# Remodelling a Nanobody Interface on a Stress Responsive A/B Barrel Domain

## The arginine and the helical face

An arginine at the end of a helix is the most distinctive feature of this site: a long, positively charged side chain beside a surface built largely of alanine, valine and proline. The target is a Stress Responsive A/B Barrel Domain from Bacteroidia, and the binder is a nanobody. All structures here are computed, and every change in binding is a prediction, not a measurement.

Target sequence: MIKHLVLFKLKAFATEAAKTAKLNEIKKSLEALPATIKVIKSLEVGINVNPDEDYDIALSVEVETMDDLEIYAKHPDHVACGAILRAVMQSRACVDYLI

Starting nanobody sequence: QVQLVETGGGLVQAGGSLRLSCAASGNFGRIELMGWYRQAPGKQRELVAAITSGGTIIYADSVQGRFTISRDNAKNAVYLQMNSLTPEDTAVYFCNAAIPSREKRYGTEDYWGQGTQVTVSS

Backbone model:
């Protein structure tokens, strides 16, 4: 089993309301993926609640193998979901580990 | 190297329609994702619509039902039909293409057009 853990930091927004709306849009889009991407064994999206931490949103995905992770990453629905992030992402960090 | 050329921008009255076109040229492999983004003055660039080579589509909520994206894989071209335009749609519209990275097992490389101005007057 592989855990794919990704953190995103968004670019600056003019208002906190605009940033919150974008984070919720991203969360909704990512949470729709398990319905169509069958290699996903679990998926969780969390929005940061700690103002002392720099990253805004976390994605946790479990798949069985590294080959399944590639299927997930290249899946058309995941690729389309990533289009939302491309406009607003400042930083991304990722670790893939065995569980 | 990929070059993207947008056409079809301009001035239009509220309630009107425009059609944007973008074609990719150059030395590239398969283009996985093509799309349209927009940026109004003082605002972040935002997704408008994107379409994969297989026809999977995503729209921004603000344009759902009014805009239609389509793609011609043989021409490496993407189109955006914009109907029921409002002044809030006024922005520079950018064409985007995402091509699978040759250096990473996953991920893509982004290419952007120069942008085309769309102005919707009331």
């Amino acid at each position: 089993m592989i855990k794919h853990l990704v953190l995103f930091k968004l670019k600056a927004f003019a208002t906190e309301a605009a940033k919150t709306a974008k984070l919720n849009e991203i969360k909704k889009s990512l949470e729709a993926l398990p319905a169509t991407i069958k290699v996903i064994k679990s998926l969780e999206v969390g929005i940061n609640v700690n103002p002392d931490e720099d990253y805004d949103i976390a994605l946790s995905v479990e798949v069985e193998t590294m080959d399944d992770l590639e299927i997930y990453a290249k899946h058309p629905d995941h690729v389309a979901c990533g289009a939302i992030l491309r406009a607003v992402m400042q930083s991304r960090a990722c670790v893939d580990y065995l569980i | 190297q990929v070059q993207l050329v947008e056409t079809g921008g301009g001035l239009v009255q509220a309630g009107g329609s425009l059609r944007l076109s973008c074609a990719a040229s150059g030395n590239f492999g398969r283009i996985e994702l093509m799309g349209w983004y927009r940026q109004a003055p003082g605002k972040q660039r935002e997704l408008v619509a994107a379409i994969t080579s297989g026809g999977t589509i995503i729209y921004a909520d603000s344009v759902q039902g009014r805009f239609t994206i389509s793609r011609d894989n043989a021409k490496n071209a993407v189109y955006l039909q914009m109907n029921s335009l409002t002044p809030e749609d006024t922005a520079v519209y950018f064409c985007n293409a995402a091509i699978p990275s040759r250096e990473k097992r996953y991920g893509t490389e982004d290419y952007w057009g120069q942008g085309t101005q769309v102005t919707v007057s009331s």

Residues are numbered sequentially along each chain. The arginine is R86 of the target. In the starting model, binder residue D110 in CDR3 forms a salt bridge with it, and T108 adds a hydrogen bond. Elsewhere in CDR3, R105 pairs with the target acids D67 and E70, while Y106 lies against E70 and A73. CDR1 covers V79 with E32 and L33. CDR2 reaches P76, D77, A80 and I84 through T52, T56 and I58. Framework residues Y37, Q44 and L47 complete the contact around A12, A83, I84 and A87. This design is the first baseline, and each mutant is compared with the baseline current at that point.

## The CDR2 edge and the CDR3 tip

The first mutant carries one edit, G to E at position 54, in CDR2. The glycine has no steady contact with the target. Seemingly, the variant's predicted affinity is about the same as the baseline's, so the baseline stays. In the model E54 rests against P76 of the target. The likely reason for so small an effect is that proline offers the new charge no partner.

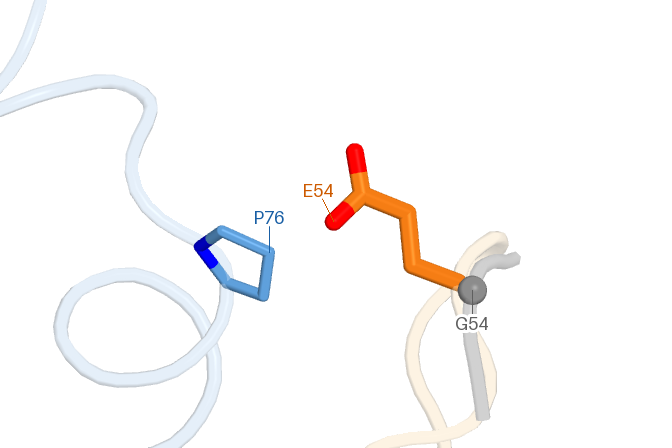
Close-up of G to E at position 54, with the old side chain in gray, the new one in orange and target residue P76 in blue. Dashes in these pictures mark polar contacts in a single prediction; a bond that most other predictions lack is treated as absent in the text.

The next mutant combines T to K at position 56, I to F at position 58, Y to R at position 106 and D to S at position 110. The old residues touch, in turn, P76 and D77; A80 and I84; E70 and A73; and R86. Against the target, the variant is predicted to perform about on par with the baseline, which is kept. K56 gains a salt bridge with D77 and F58 keeps A80 but not I84. R106 finds no steady contact, and S110 still touches R86 without the salt bridge. R105 loses D67 and T108 loses its hydrogen bond, while W112 moves onto R86. Gains and losses may roughly cancel.

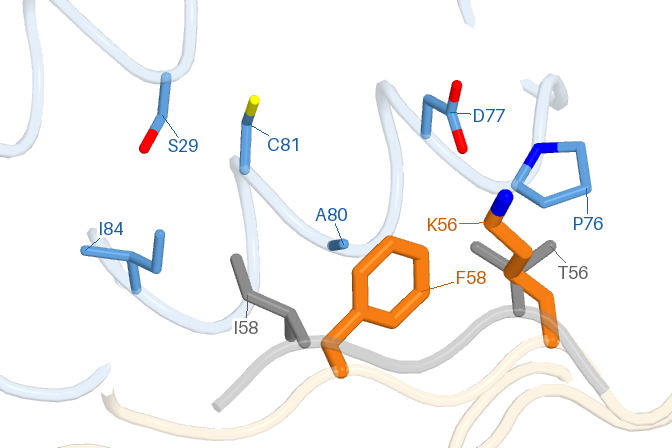
Close-up of I to F at position 58 and T to K at position 56, with target residues P76, D77, A80 and I84 among those drawn.

Y to E at position 106 is then tried alone, replacing the tyrosine that lies against E70 and A73. In this variant, the bond with the target is predicted to be weaker than in the baseline, which remains in place. The model gives no placement of E106 reliable enough to read. A plausible reason is charge: a glutamate here would replace an aromatic ring with a second acid near E70.

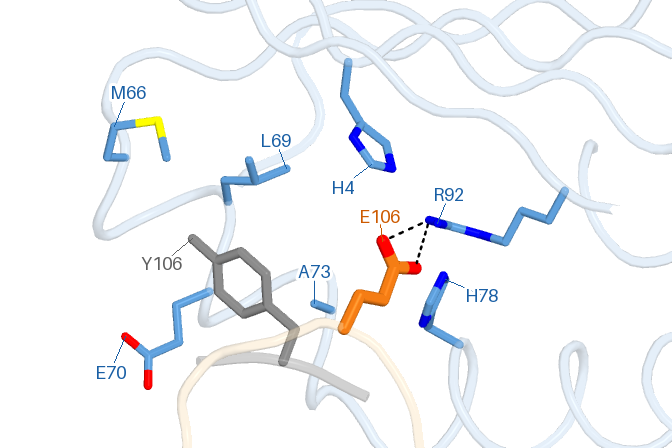
Close-up of Y to E at position 106, with target residues E70 and A73 among those drawn.

## CDR1 over V79, and its neighbours

L to G at position 33 removes the CDR1 leucine side chain that covers V79. Seemingly, the variant's predicted affinity is lower than the baseline's, and the edit is dropped. G33 has no steady contact. T52 moves onto V79 and W112 onto R86, but R105 no longer rests on E70, T108 loses its hydrogen bond to R86, and K104 comes close to the like-charged R92. The simplest inference is that glycine has no side chain with which to cover V79.

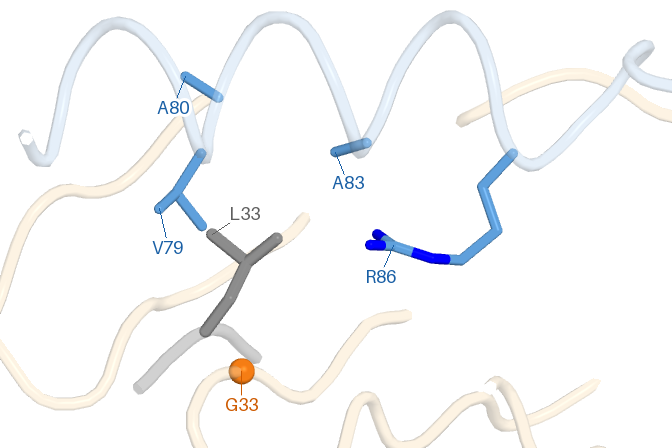
Close-up of L to G at position 33, with target residues V79, A80, A83 and R86 drawn.

Another mutant joins E to Y at position 32, A to G at position 98, R to L at position 105 and Y to E at position 106. E32 touches V79, A98 only grazes R86, R105 pairs with D67 and E70, and Y106 covers E70 and A73. Against the target, this variant is predicted to perform worse than the baseline, which stands. None of the four new residues has a trustworthy position. Replacing a positive charge with leucine and adding a negative one beside the target's acids would plausibly hurt, though the four effects cannot be separated.

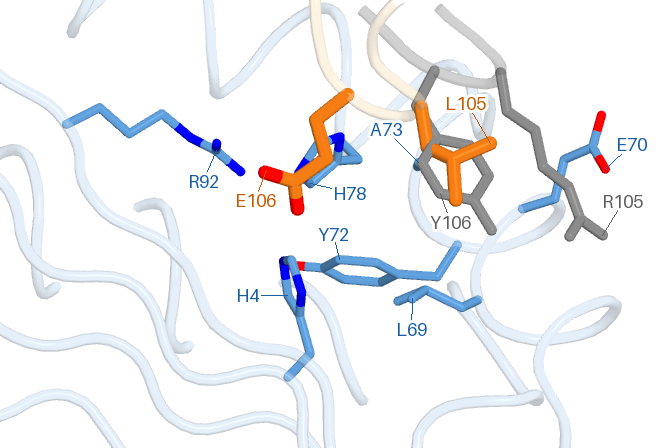
Close-up of Y to E at position 106 and R to L at position 105, the variant laid onto the earlier design's pose, with target residues E70 and A73 among those drawn.

Three conservative edits come together next: T to S at position 56, I to V at position 58 and D to E at position 110. The old residues touch P76 and D77, A80 and I84, and R86. In this variant, the bond with the target is predicted to be weaker than in the baseline, and the edits are not carried forward. The new contacts cannot be read with confidence. Serine and valine are smaller than the residues they replace and may cover less of the helix, but no single edit can be blamed.

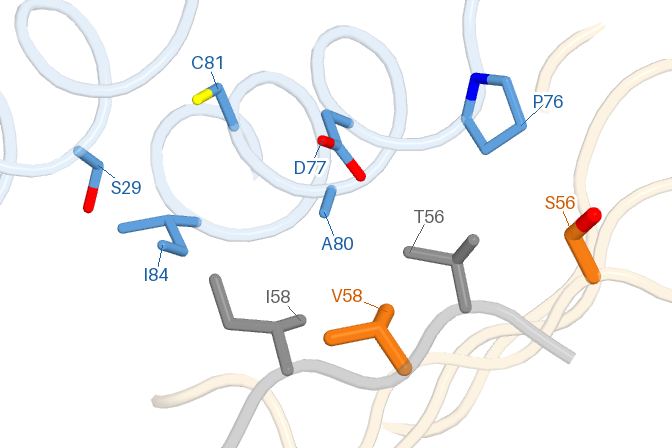
Close-up of I to V at position 58 and T to S at position 56, with target residues P76, D77, A80 and I84 among those drawn.

T to N at position 56, Y to D at position 106, T to L at position 108 and D to M at position 110 form another mutant. It replaces the contacts to P76 and D77, the ring over E70 and A73, and both polar links to R86. Seemingly, its predicted affinity is far lower than the baseline's, which is retained. The model leaves all four new side chains uncertain. One possible contributor is electrostatic, since D106 adds an acid near E70 while M110 removes one near R86.

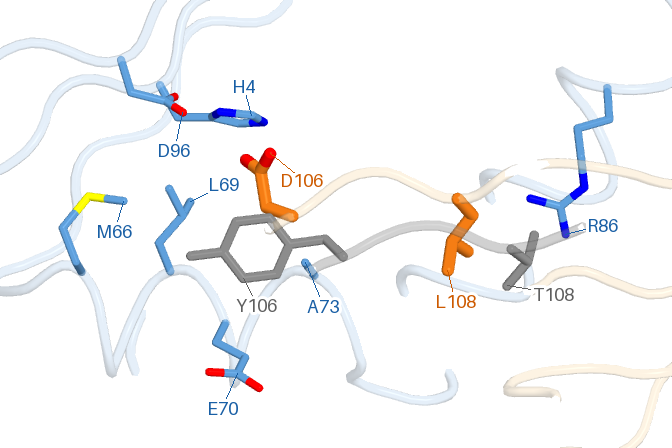
Close-up of Y to D at position 106 and T to L at position 108, with target residues E70, A73 and R86 among those drawn.

The following mutant has L to A at position 33, I to K at position 58, P to E at position 100 and T to Y at position 108. L33 covers V79, I58 touches A80 and I84, P100 has no steady contact, and T108 bonds to R86. Against the target, the variant is predicted to perform about on par with the baseline, so nothing changes. A33 only grazes V79 and R86, K58 keeps I84, and Y108 makes no steady contact. E100 gains a salt bridge with K74, an attraction between opposite charges that may offset some losses. T52 also reaches V79, and W112 reaches R86.

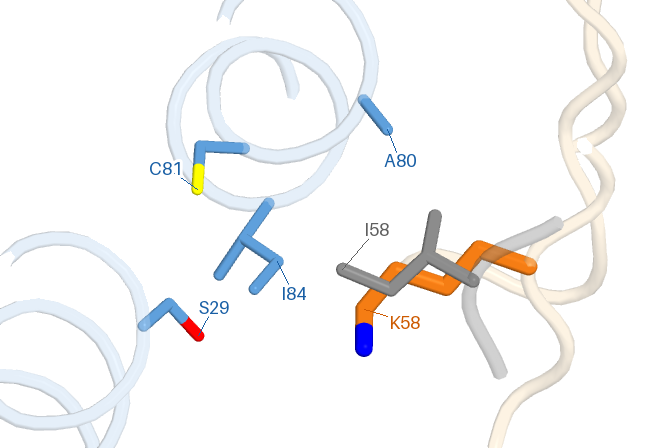
Close-up of I to K at position 58, with target residues S29, A80, C81 and I84 drawn.

Next come S to R at position 53, G to E at position 54, I to K at position 58 and E to D at position 109. Only I58, against A80 and I84, has steady contacts beforehand. In this variant, the bond with the target is predicted to be stronger than in the baseline, and it becomes the new baseline. K58 now makes a hydrogen bond to S29 and still touches I84, E54 meets P76, and T52 extends onto V79 and A80. R53 and D109 touch nothing steadily, and R105 loses its contacts with D67 and its packing on E70, keeping the salt bridge there. Lysine's length and polarity may help it serve both S29 and I84, but the gain belongs to the set.

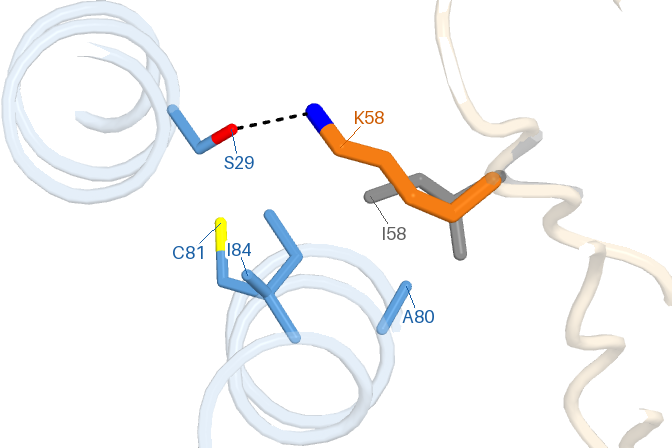
Close-up of I to K at position 58, with target residues S29, A80, C81 and I84 drawn.

## Position 33 revisited, with CDR3 alongside

In the new baseline L33 touches V79, A83 and R86. L to S at position 33 is tested alone. Seemingly, the variant's predicted affinity is about the same as the baseline's, and the leucine is kept. S33 only grazes V79 and R86, and T108 loses its hydrogen bond to R86, while W112 moves onto that arginine. The contacts do not clearly explain why so much thinning costs so little.

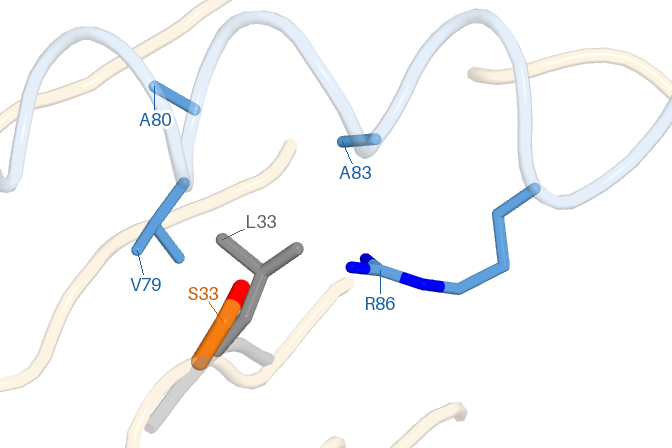
Close-up of L to S at position 33, with target residues V79, A80, A83 and R86 drawn.

The next mutant brings L to I at position 33, T to E at position 52 and Y to S at position 106. T52 touches P76, V79 and A80, and Y106 now lies against A73 and K74. Against the target, the variant is predicted to perform far worse than the baseline, which holds. No new contact is modelled reliably. E52 would set a charge against a largely nonpolar patch, and S106 would lose the aromatic ring; either could contribute.

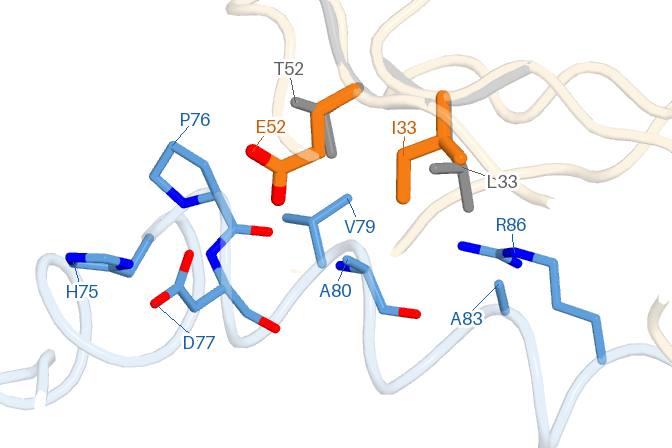
Close-up of L to I at position 33 and T to E at position 52, the variant laid onto the earlier design's pose, with target residues P76, V79, A80 and A83 among those drawn.

L to I at position 33 returns with N to T at position 96, R to K at position 105 and Y to L at position 106. N96 grazes R86 and R105 pairs with E70. In this variant, the bond with the target is predicted to be weaker than in the baseline, which is unchanged. I33 keeps V79 but not A83 or R86, and T96 touches nothing steadily. K105 preserves the salt bridge with E70, as its positive charge allows, and L106 covers E70 and A73. R45 loses A87. The reduced cover from position 33 may matter, but the cause remains shared.

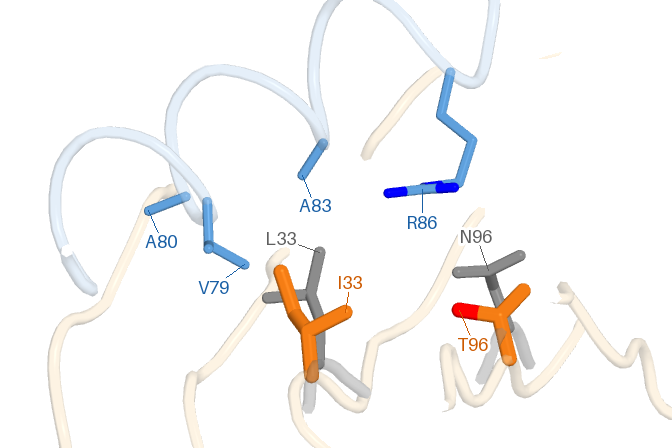
Close-up of L to I at position 33 and N to T at position 96, with target residues V79, A80, A83 and R86 drawn.

## From the acidic patch to the arginine

Another mutant combines E to T at position 32, Y to F at position 106 and D to S at position 110. E32 has no steady contact in this baseline, Y106 touches A73 and K74, and D110 holds its salt bridge with R86. Seemingly, the variant's predicted affinity is higher than the baseline's, and it becomes the new baseline. F106 spreads over M66, L69, E70 and A73, T32 grazes V79, and S110 touches R86 without the salt bridge. K58 also reaches A80, R105 regains D67, and W112 reaches R86. Phenylalanine's nonpolar ring suits M66 and L69, a likely contribution that the other two edits keep from being isolated.

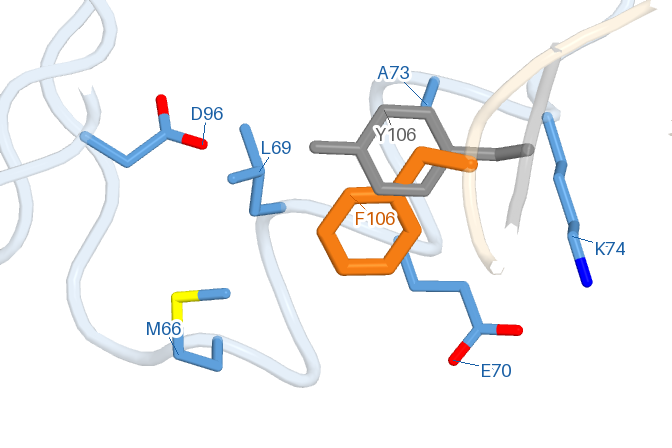
Close-up of Y to F at position 106, with target residues M66, L69, E70 and A73 among those drawn.

L to A at position 33, E to S at position 54, F to Y at position 106 and S to T at position 110 are combined next. The old residues cover V79 and A83, P76, the M66 to A73 patch, and R86. Against the target, the variant is predicted to perform worse than the baseline, so all four are dropped. A33 and S54 only graze V79 and P76, Y106 loses M66, and T110 still touches R86. N96 gains a hydrogen bond to R86. Smaller side chains at positions 33 and 54 plausibly leave the helix less well covered.

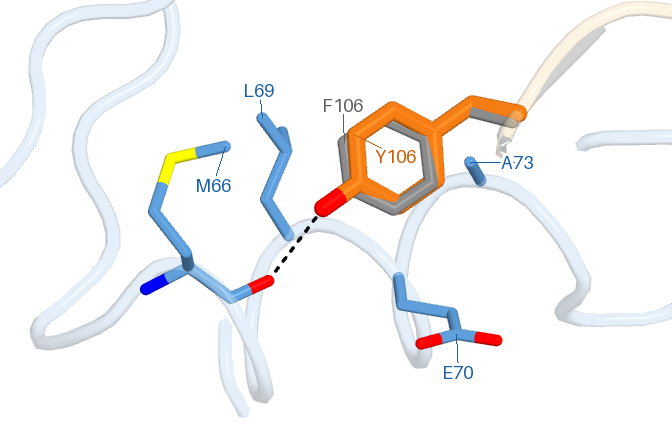
Close-up of F to Y at position 106, with target residues M66, L69, E70 and A73 drawn.

A further mutant carries T to V at position 52, T to M at position 56 and R to N at position 105. T52 touches P76, V79 and A80, T56 touches P76, and R105 pairs with D67 and E70. In this variant, the bond with the target is predicted to be far weaker than in the baseline, which is kept. The whole pose shifts. V52 retains only V79 and M56 stays on P76, while the backbone of N105 bonds to R92. Y37 loses R86, K58 loses S29 and F106 loses A73. Neutral asparagine cannot replace arginine's salt bridges, a likely part of the loss.

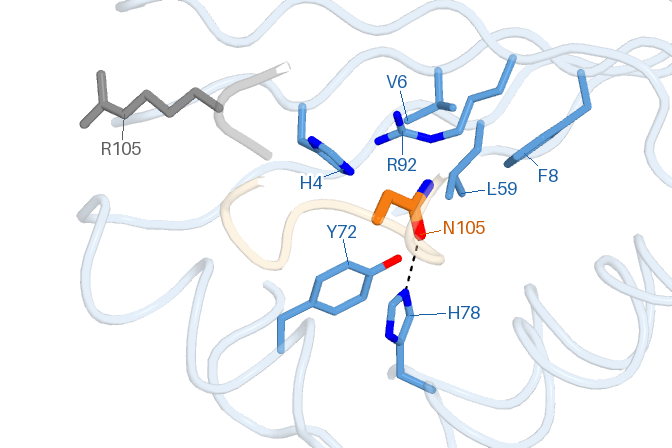
Close-up of R to N at position 105, the old binder laid onto the new pose, with target residues Y72, H78 and R92 among those drawn.

## Position 108 beside R86

T to L at position 108 is now tested alone. In the current baseline T108 only grazes R86. Seemingly, the variant's predicted affinity is higher than the baseline's, and the mutant becomes the new baseline. L108 lies against R86, joined there by A98, while S110 exchanges its packing for a hydrogen bond to the same arginine. T32 settles on V79. R105 loses D67 and W112 loses R86. Leucine probably helps by covering the nonpolar part of the arginine side chain.

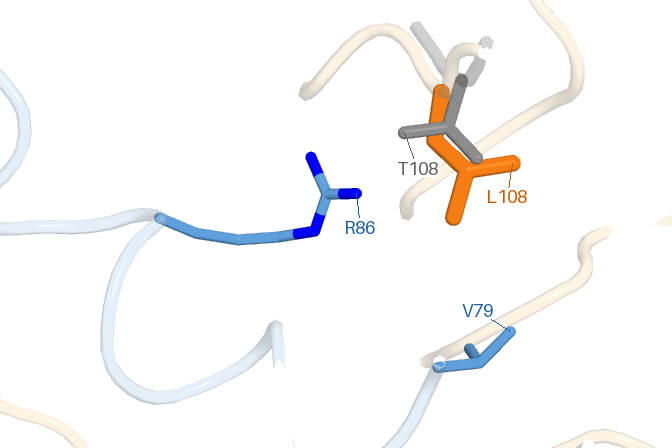
Close-up of T to L at position 108, with target residues V79 and R86 drawn.

L to G at position 108 removes that side chain. Against the target, the variant is predicted to perform far worse than the baseline, which remains. The backbone of G108 bonds to R86, and N96 touches it too, but A98 leaves it. F106 gains H78 and G82, T32 loses V79, and R105 loses its salt bridge with E70. The backbone bond does not appear to make up for the missing leucine side chain.

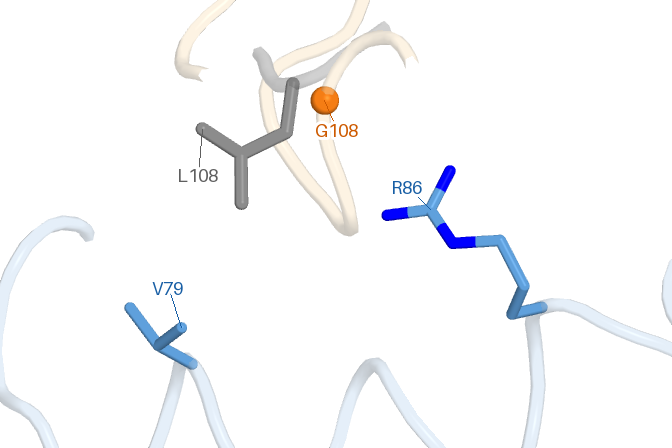
Close-up of L to G at position 108, with target residues V79 and R86 drawn.

The next mutant has T to I at position 32, L to M at position 33 and L to I at position 108. T32 touches V79, L33 covers V79 and A83, and L108 lies on R86. In this variant, the bond with the target is predicted to be weaker than in the baseline, which stays. I32 keeps V79 and M33 adds A80, but I108 only grazes R86. R105 regains D67 and S110 packs on R86, whereas T52 loses A80, T56 loses P76 and A98 loses R86. Isoleucine's different shape may fit poorly beside R86, though three edits share the result.

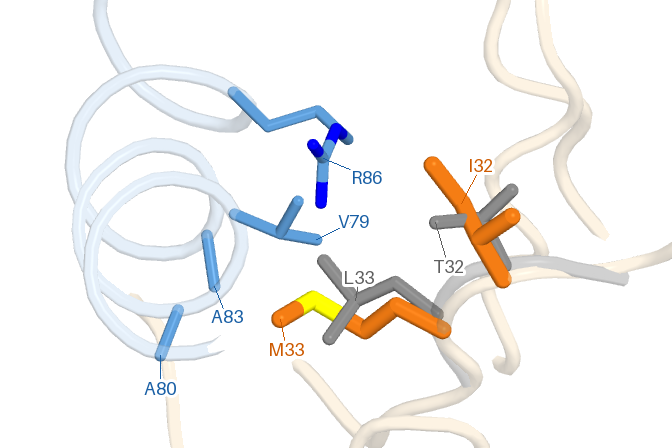
Close-up of L to M at position 33 and T to I at position 32, with target residues V79, A80, A83 and R86 drawn.

L to D at position 108 replaces the leucine on R86 with an acid. Seemingly, the variant's predicted affinity is lower than the baseline's, and the leucine remains. D108 makes no steady contact, despite the opposite charge nearby. K58 reaches C81, R105 regains D67 and S110 packs on R86, but T32 loses V79, A98 loses R86, and S110 loses its hydrogen bond. The likely cost is the leucine's nonpolar cover, with no modelled salt bridge to replace it.

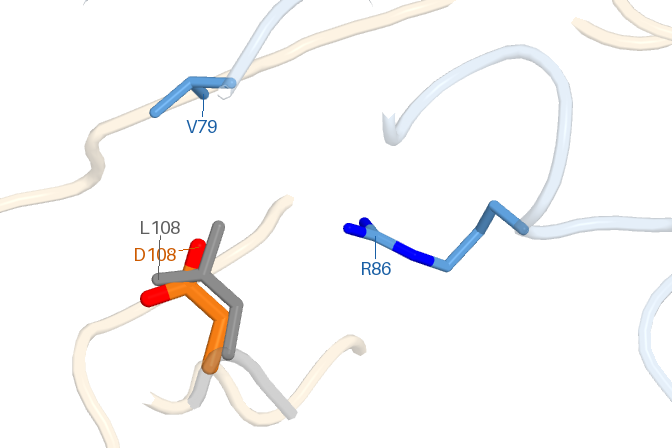
Close-up of L to D at position 108, with target residues V79 and R86 drawn.

## The complete interface and what it asks of a binder

The best design overall is the mutant that introduced L108. It also carries T32, R53, E54, K58, F106, D109 and S110, and its predicted binding is far better than that of the starting nanobody.

Final nanobody sequence: QVQLVETGGGLVQAGGSLRLSCAASGNFGRITLMGWYRQAPGKQRELVAAITREGTIKYADSVQGRFTISRDNAKNAVYLQMNSLTPEDTAVYFCNAAIPSREKRFGLDSYWGQGTQVTVSS

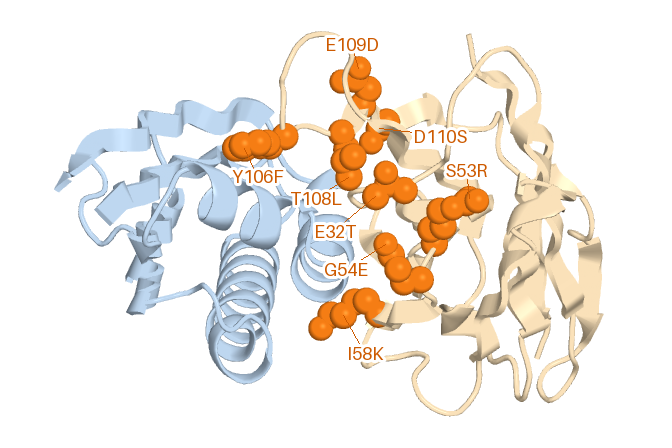
The whole final complex, with the target in pale blue, the binder in pale orange and the side chains that differ from the start shown as orange spheres.

The predictions favor a binder that covers the target's helical face with nonpolar side chains and places a few polar groups at its edges. The clearest lesson is at position 108, beside R86. Leucine improves on threonine when tested alone, and both glycine and aspartate are worse than leucine. An acid near an arginine is therefore no guaranteed gain. Leucine in an earlier group of edits did not rescue that mutant, so its surroundings matter too.

At position 106, over M66, L69, E70 and A73, the predictions favor an aromatic residue. Glutamate alone is worse than tyrosine. Phenylalanine appears in an improved set and tyrosine in a weaker one, so the preference between them is less certain. At position 105, a positive charge suits D67 and E70; leucine and asparagine occur only in weaker mutants, but so does lysine, which keeps a salt bridge.

Position 33 wants some side chain near V79. Leucine is never surpassed, glycine is worse, and serine is about equal. In CDR2, threonine at position 52 covers P76, V79 and A80, and its replacements appear only in far weaker combinations. Lysine at position 58 can join S29 to the nonpolar surface, though its benefit is never isolated. Glutamate at position 54 is tolerated against P76. At position 110, serine can serve R86 without a salt bridge, again judged only in combination.

What the predictions advise against is an acid at position 106, a missing side chain at position 33 or 108, and, more tentatively, the loss of positive charge at position 105.